Mutating a nanobody against an Xre/MbcA/ParS antitoxin domain

The surface covered by our binder was built from helices and their adjoining loops, with aromatic side chains lying close to acidic ones. It belonged to an antitoxin Xre/MbcA/ParS toxin-binding domain-containing protein from the Burkholderia cepacia complex. Every structure and binding effect here was computed, and none was measured.

The target: MKRKGIETSIGTSGFGARPHDFEAFRKMGPLEQRSLIREGMQAIVVERVAKNLLHIPLRTLLSSLGLRNSTILRKISKNKRLSSAESDQIARVLSMFEHAVEVFEDEALAAEWALRPNIELAGLRPLDALDSQPSYDRVHDLLTRITFGLSI

The starting binder, a 126-residue nanobody: QVQLQESGGGLVQAGGSLRLSCAASERLDSSYAVGWFRQGPGKEREFAAAIFGSGGYTYYADSVKGRFTISRDNDKNTVYLQMNSLKPDDTAVYYCAAARRRKRRRSIGGDREVYWGQGTQVTVSS

The two are predicted to dock like this:
């Protein structure tokens, strides 16, 4: 059931072409997400993540992800796809945000948490800690610990 | 107050499988997140797997991804941990935990009520 509909819900227009593609991402398994990343998301998805999920300026999101403003803006204006590396960064943001929504049961709180410096991340914001696999894993572990109230 | 009871632990050879069960004394509806944690000899308790909602979203520690599967049966008020391809490093006491969001609180920092089971020993021999 978890992977049902992936090819029919995404394959015709590319991920990010529609405002509601984020719900489809929630239901993807790891291999489906890999295929999405390698194919490349529509560049407009970056703007939608910034505006609709995180409620921050696009420039701020690009800075956190280490993405060049001019490159991404040009891709958006020309309806181009992100590279696989750029898509991987967006996929990490989406996965972190979805986990945070499950933990806080509130999208606004999840966004606020993702933007707040955190002592458990050496003072980084969770959004800024997604640039390596170990730090990305650390963010998910932190969310699980918040859920279950564990002392470290 | 929810009471949790783990079962299904035991001795198994490396490469083998076990299925742990966590039975709850009352309904674990979608307001609960349920997780499995483990504590090996001389180690701190660590996260293994969690399931949120009525069976939708699952999260796994890297050390168990692809080998362990968490699931829930809402009709039986039971959460399972299927453990395949077991290794000696999986030897631990496995604990079930259930966390419920406190109503009327909207805060960062986890205002959930958390209930823990007593644990079940899993021993994987080489």
């Amino acid at each position: 059931m978890k992977r049902k509909g992936i090819e029919t819900s995404i394959g015709t227009s590319g991920f990010g072409a529609r405002p509601h593609d984020f719900e489809a991402f929630r239901k993807m398994g790891p291999l489906e997400q890999r295929s999405l990343i390698r194919e490349g998301m529509q560049a407009i998805v970056v703007e939608r993540v910034a505006k609709n999920l995180l409620h921050i300026p696009l420039r701020t999101l690009l800075s956190s992800l280490g993405l060049r403003n001019s490159t991404i803006l040009r891709k958006i204006s020309k309806n181009k796809r992100l590279s696989s590396a750029e898509s991987d960064q967006i996929a990490r943001v989406l996965s972190m945000f979805e986990h945070a929504v499950e933990v806080f049961e509130d999208e606004a709180l999840a966004a606020e948490w993702a933007l707040r410096p955190n002592i458990e991340l050496a003072g980084l914001r969770p959004l800024d800690a997604l640039d390596s696999q170990p730090s990305y894993d650390r963010v998910h572990d932190l969310l699980t610990r918040i859920t279950f109230g564990l002392s470290i | 107050q929810v009471q949790l009871q783990e079962s299904g632990g035991g001795l198994v050879q490396a490469g083998g499988s076990l299925r742990l069960s966590c039975a709850a004394s009352e309904r674990l509806d979608s307001s609960y997140a349920v997780g499995w944690f483990r504590q090996g000899p001389g180690k701190e308790r660590e996260f293994a797997a969690a399931i949120f909602g009525s069976g939708g979203y699952t999260y796994y520690a890297d050390s168990v991804k692809g080998r362990f599967t968490i699931s829930r049966d809402n009709d039986k008020n039971t959460v399972y941990l299927q453990m395949n391809s077991l290794k000696p490093d999986d030897t631990a006491v496995y604990y079930c935990a259930a966390a419920r969001r406190r109503k009327r609180r909207r805060s960062i920092g986890g205002d959930r009520e958390v209930y823990w089971g007593q644990g079940t020993q899993v021993t994987v021999s080489s």

Numbering runs sequentially along each chain, without an antibody scheme. At the outset, the binder's Phe37, Ala50, Ala97, Ala99 and Val114 surrounded the target's Phe148. Its CDR2 lay against target His99 and Glu102, while CDR3 reached toward target Phe104 and Trp113. At each step, a script made mutations in the parent sequence, meaning the best design up to that point. All mutations refer to the binder.

Step 1. The variant with p.Gly35Gln and p.Val114Thr behaved in the model as a severely compromised binder. In the parent, Gly35 of CDR1 had grazed target Phe148, and Val114 of CDR3 had rested against it. The variant could not be placed reliably on the target. Both mutations brought polar groups toward an aromatic ring, and glutamine added bulk, so either could have been responsible.

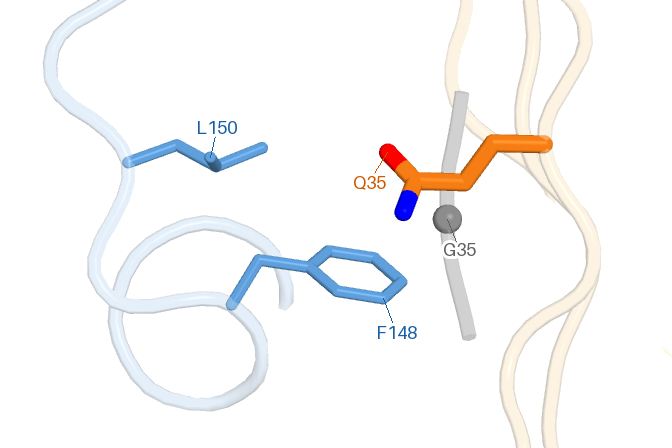
The p.Gly35Gln site beside target Phe148 and Leu150, with the old side chain gray, the new one orange and target residues blue. Dashes in these pictures mark polar contacts in a single prediction; the text follows the consensus of the predictions, so the two can differ.

Step 2. Here p.Arg102Ser and p.Gly109Tyr, both in CDR3, raised predicted binding greatly. Binder position 102 made no lasting contact before or after. Gly109 had only brushed target Phe104 and Ile146, whereas the tyrosine hydrogen-bonded to target Arg116. The binder's Arg112, meanwhile, lost its salt bridge to target Glu105. The new hydrogen bond was a plausible source of the gain, but we could not separate the mutations. Both were carried forward as the new parent sequence.

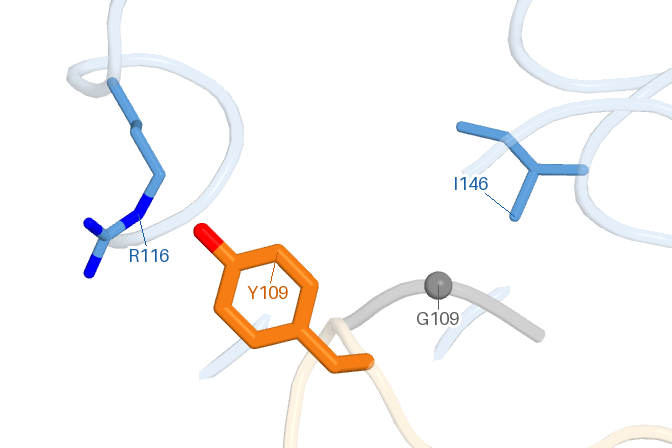
The p.Gly109Tyr site with target Arg116 and Ile146.

Step 3. After p.Ile108Tyr and p.Arg112Met in CDR3, predicted binding was far worse than that of the parent sequence. Ile108 had nestled among target Phe104, Leu109, Glu112, Trp113 and Arg116. Arg112 had hydrogen-bonded to the backbone of target Val103 and leaned on Val103, Thr147 and Gly149. No dependable complex emerged. Tyrosine may have been too large for the isoleucine's niche, and methionine could not supply the arginine's hydrogen bond.

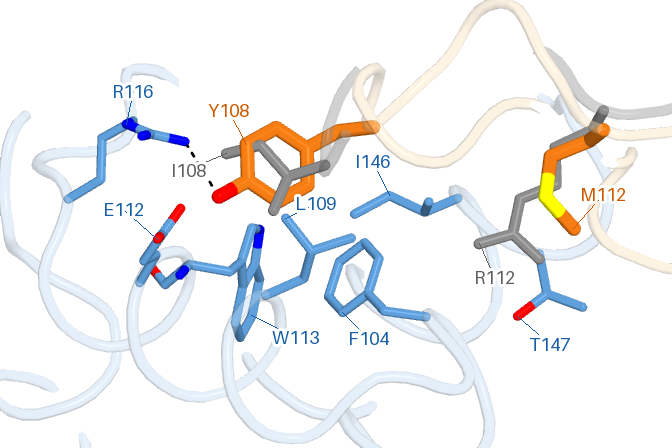
The p.Ile108Tyr and p.Arg112Met sites with target Phe104, Leu109, Trp113 and Thr147.

Step 4. Against the parent sequence, the variant with p.Tyr57Leu and p.Arg112Gln roughly tied on predicted affinity. In CDR2, Tyr57 had hydrogen-bonded to target Arg26 and touched Glu102; leucine gave up Arg26 and lay against Glu98 and Glu102. Gln112 exchanged the backbone hydrogen bond to target Val103 for one to Thr147. The binder's Arg101 took over the Val103 backbone, and its Phe52 gained contact with target His99. Gains apparently balanced losses, and the parent stayed.

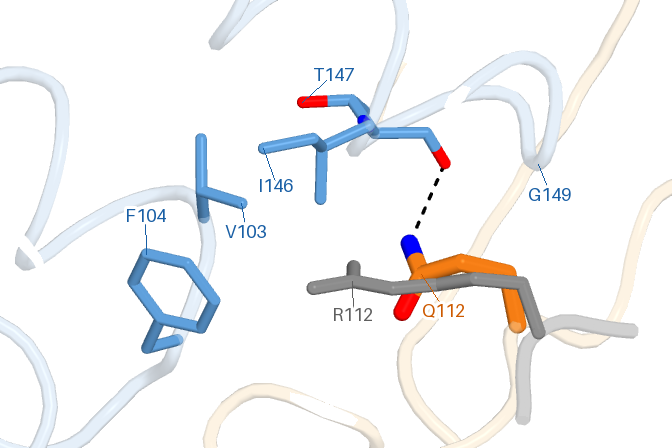
The p.Arg112Gln site with target Val103, Thr147 and Gly149.

Step 5. The variant with p.Ala50Phe and p.Arg101Lys was predicted to bind the target much worse. Ala50 of CDR2 had sat against target Phe148, and Arg101 of CDR3 had lain on target Phe104, hydrogen-bonding to its backbone. The model found no convincing arrangement for the variant. A new ring at position 50 might have competed with Phe148 for space, while lysine kept the charge but lacked arginine's flat, hydrogen-bonding guanidinium group.

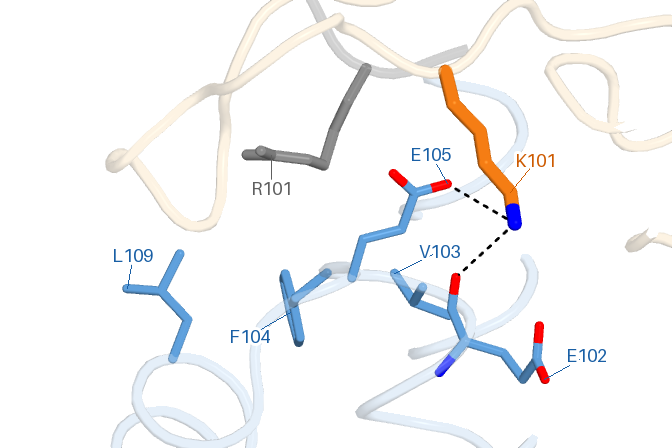
The p.Arg101Lys site with target Val103, Phe104 and Glu105.

Step 6. The variant with p.Gly35Val and p.Tyr57Thr behaved as a much poorer binder in the prediction. Its position on the target was uncertain. Threonine was probably too short to preserve Tyr57's contacts with target Arg26 and Glu102, but step 4 had shown that the tyrosine could be spared. That pointed tentatively to valine crowding target Phe148.

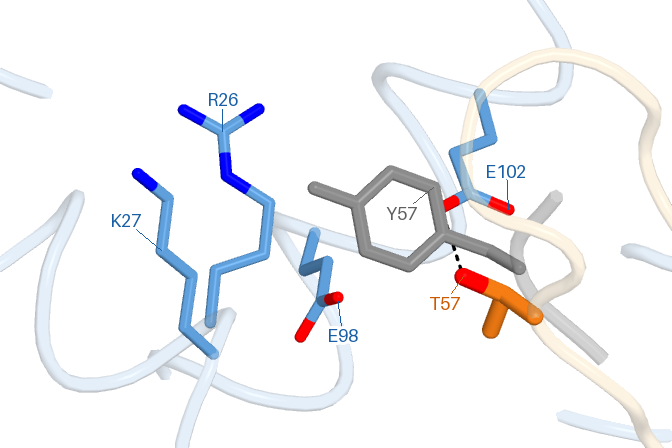
The p.Tyr57Thr site with target Arg26, Glu98 and Glu102.

Step 7. Here p.Gly35Pro and p.Ser107Val lowered predicted binding sharply. Gly35 had been just within reach of target Phe148, as had Ser107 of CDR3 with target Leu109. With no trustworthy complex, there were no new contacts to inspect. Proline adds bulk and removes a backbone hydrogen-bond donor, so it may have disturbed the strand carrying position 35.

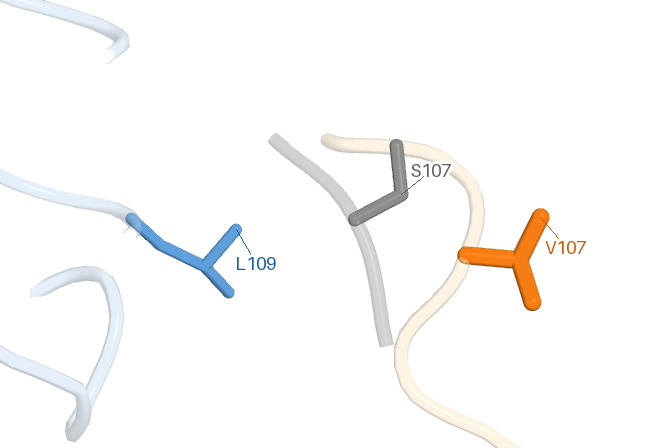
The p.Ser107Val site with target Leu109.

Step 8. After p.Ala33Gln and p.Tyr59Phe, modelled binding was worse than that of the parent sequence. Ala33 of CDR1 had skimmed target Thr147 and Phe148, and glutamine settled against Thr147. In CDR2, Phe59 kept the tyrosine's contact with target His99, while the binder's Arg112 lost its packing against target Val103. These small shifts did not clearly explain the decline.

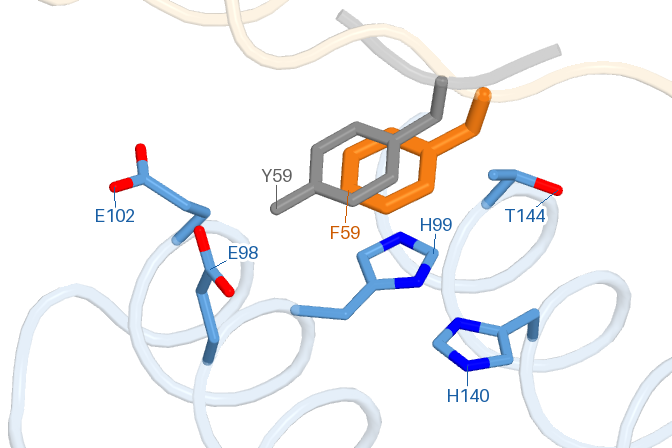
The p.Tyr59Phe site with target His99, His140 and Thr144.

Step 9. Against the parent sequence, the variant with p.Gly35Leu and p.Tyr59Arg lost heavily on predicted affinity. No credible binding mode remained. Leucine put a large side chain beside target Phe148, and arginine replaced the ring that had rested on target His99. Both crowding and lost aromatic packing were reasonable suspects.

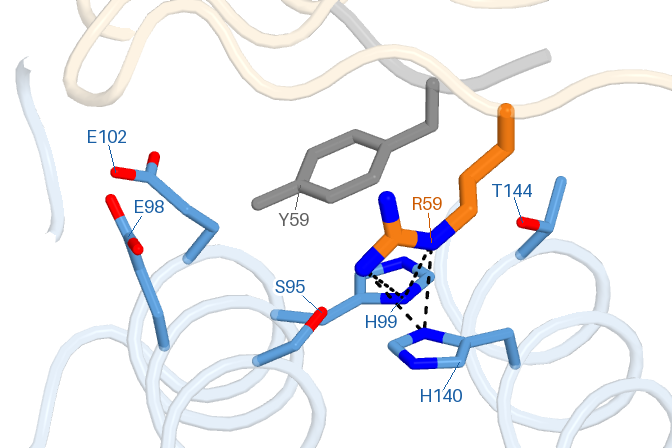
The p.Tyr59Arg site with target Glu98, His99 and Glu102.

Step 10. The variant with p.Arg101Leu and p.Arg112Tyr was expected to bind the target worse. Leu101 touched target Glu105, giving up the arginine's packing and backbone hydrogen bond at Phe104. Tyr112 still hydrogen-bonded to the backbone of target Val103 and touched Thr147, but no longer lay against Val103 or Gly149. Removing two positive charges near an acidic loop may also have cost something.

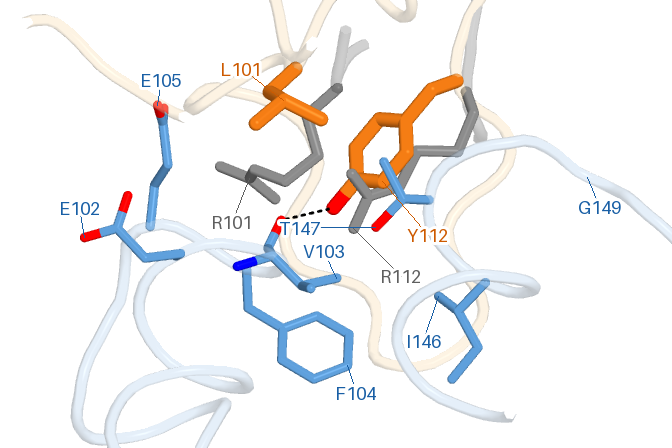
The p.Arg101Leu and p.Arg112Tyr sites with target Val103, Phe104, Glu105 and Thr147.

Step 11. The variant with p.Val34Pro and p.Tyr59His behaved as a weaker binder in the model. Position 34, in CDR1, made only glancing contact with target Phe148 either way. His59 left target His99 and merely brushed His140 and Thr144. The binder's Phe52 lost target Val103, although its Arg112 gained a hydrogen bond to the backbone of target Ile146. Looser CDR2 packing, or strain from the proline, could have outweighed that bond.

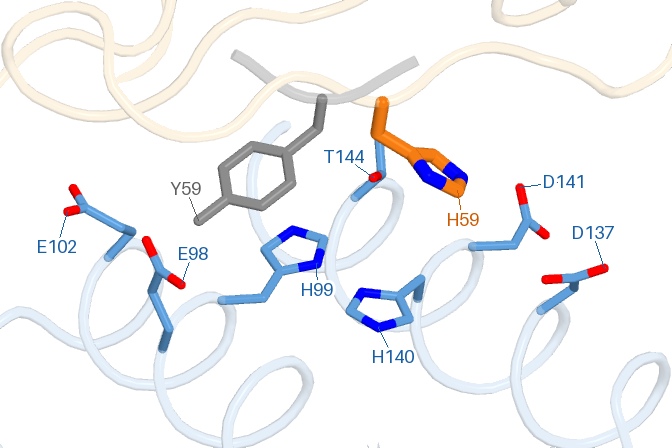
The p.Tyr59His site with target His99, His140 and Thr144.

Step 12. Here p.Gly35Tyr and p.Arg101Lys cut predicted binding drastically. The variant had no well-defined place on the target. Tyrosine probably needed more room than existed beside target Phe148, and lysine may have weakened the hold on target Phe104. As in step 5, the lysine came with a bulky partner, so its own effect remained unknown.

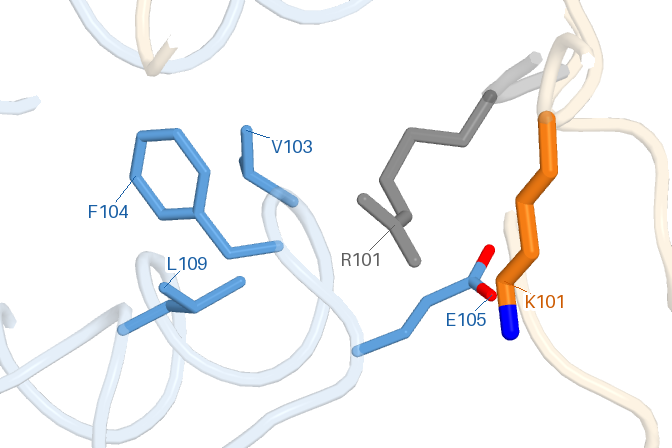
The p.Arg101Lys site with target Phe104 and Glu105, the variant being laid onto the earlier design's pose.

Step 13. After p.Ala50Phe and p.Arg101Leu, computed binding fell far below that of the parent sequence. We again had no reliable complex. Leu101 had allowed one in step 10, despite losing the contacts with target Phe104, whereas both variants with Phe50 lacked one. The likelier culprit was therefore the ring, replacing an alanine already pressed against target Phe148.

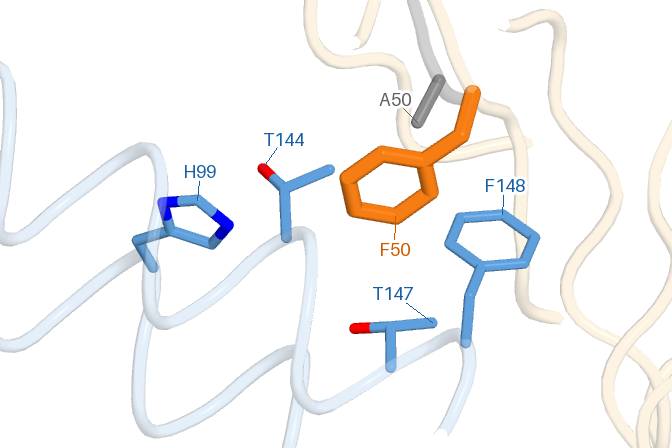
The p.Ala50Phe site with target Thr144, Thr147 and Phe148.

Step 14. Against the parent sequence, the variant with p.Gly35Tyr and p.Arg106Pro lost by a wide margin on predicted affinity. Its placement was unresolved. Arg106 of CDR3 had formed a salt bridge with target Asp106, which proline could not do. That loss came on top of the suspected crowding of target Phe148 by Tyr35.

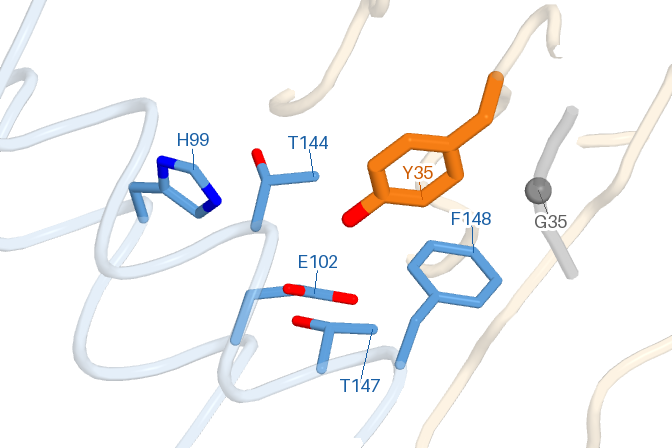
The p.Gly35Tyr site with target Thr144, Thr147 and Phe148.

Step 15. The variant with p.Gly35Phe and p.Tyr109Gly was predicted to bind the target far worse. Restoring glycine at 109 removed the side chain that had hydrogen-bonded to target Arg116, and no believable complex formed. Yet the starting binder had docked with Gly109, which suggested that the ring at 35, next to target Phe148, was the greater obstacle.

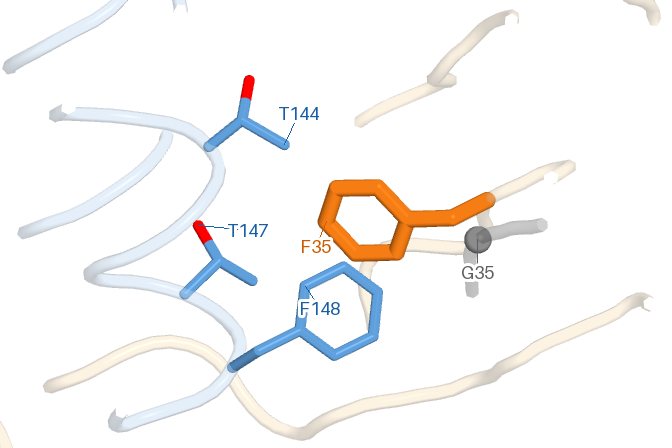
The p.Gly35Phe site with target Thr144, Thr147 and Phe148.

Step 16. The variant with p.Ser54Arg and p.Arg112Leu behaved, by prediction, as a compromised binder. Position 54, in CDR2, made no consistent contact with either side chain. Leu112 lost the hydrogen bond to target Val103 and only grazed Thr147, Phe148 and Gly149. The binder's Arg101 gained a bond to the backbone of target Ile146 but stopped packing against Phe104. Position 112 seemed to need a side chain able to hydrogen-bond to the target's backbone.

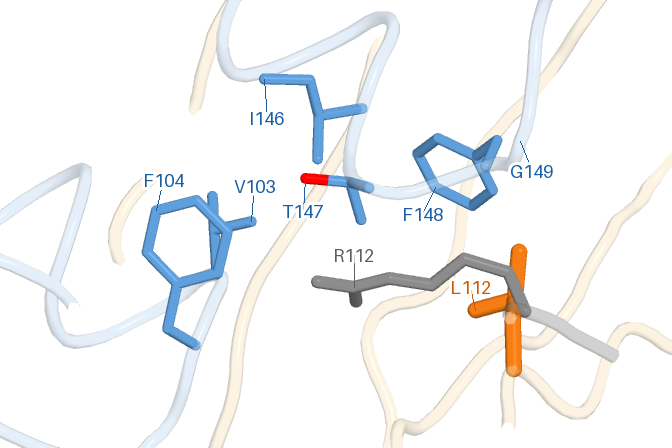
The p.Arg112Leu site with target Val103, Thr147, Phe148 and Gly149.

Step 17. Here p.Phe52Tyr and p.Tyr57Lys, both in CDR2, raised predicted binding. Tyr52 kept the phenylalanine's packing against target Glu102, Val103 and Thr147, extended it to His99, and hydrogen-bonded to His99 and Thr147. Lys57 gave up target Arg26 and Glu102 for a salt bridge with Glu98. A hydroxyl had found polar partners and a positive charge had found an acid, so either or both could have helped. Both were kept.

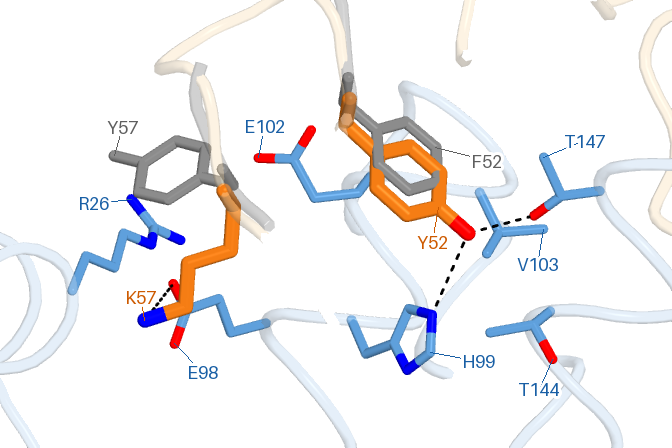
The p.Phe52Tyr and p.Tyr57Lys sites with target Arg26, Glu98, His99 and Thr147.

That last variant was the best overall, carrying p.Phe52Tyr, p.Tyr57Lys, p.Arg102Ser and p.Gly109Tyr. It was predicted to bind far better than the starting nanobody, with a confidently modelled interface. In this complex, its Tyr109 lay against target Ile152, and the earlier hydrogen bond to Arg116 was not seen.

The final binder: QVQLQESGGGLVQAGGSLRLSCAASERLDSSYAVGWFRQGPGKEREFAAAIYGSGGKTYYADSVKGRFTISRDNDKNTVYLQMNSLKPDDTAVYYCAAARRSKRRRSIYGDREVYWGQGTQVTVSS

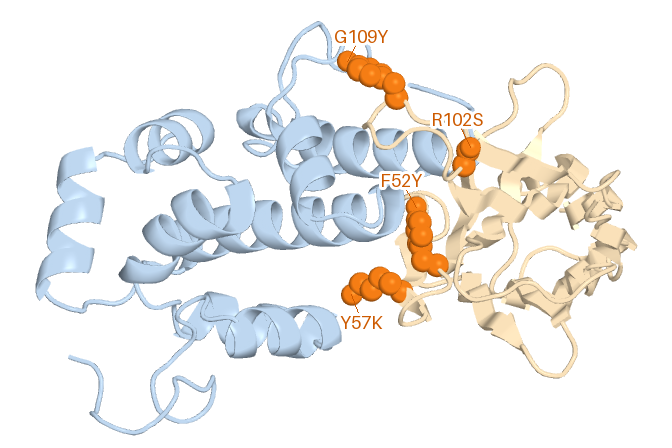
The whole final complex, with the target pale blue, the binder pale orange and side chains that differ from the start as orange spheres.

So what did this target want? With the caution that mutations always came in pairs, the predictions favored a close, nonpolar cradle for target Phe148 and Leo150, supplied by the binder's Phe37, Ala50, Ala97, Ala99, Val114 and Trp116, with glycine leaving room at 35. In CDR2, they favored a hydrogen-bonding aromatic at 52 for target His99 and Thr147, tyrosine at 59 against His99, and lysine at 57 opposite Glu98. In CDR3, they favored isoleucine at 108 in the niche by target Phe104 and Trp113, tyrosine at 109, arginines at 101 and 106 facing target Phe104 and Asp106, and a long hydrogen-bond donor at 112, such as arginine or glutamine.

The predictions argued against replacing Gly35, since every variant that did so fared far worse. They also argued against a ring at 50 and a purely nonpolar side chain at 112. The binder's Asp62 remained near the like charge of target Asp137, a possible repulsion that no step tested.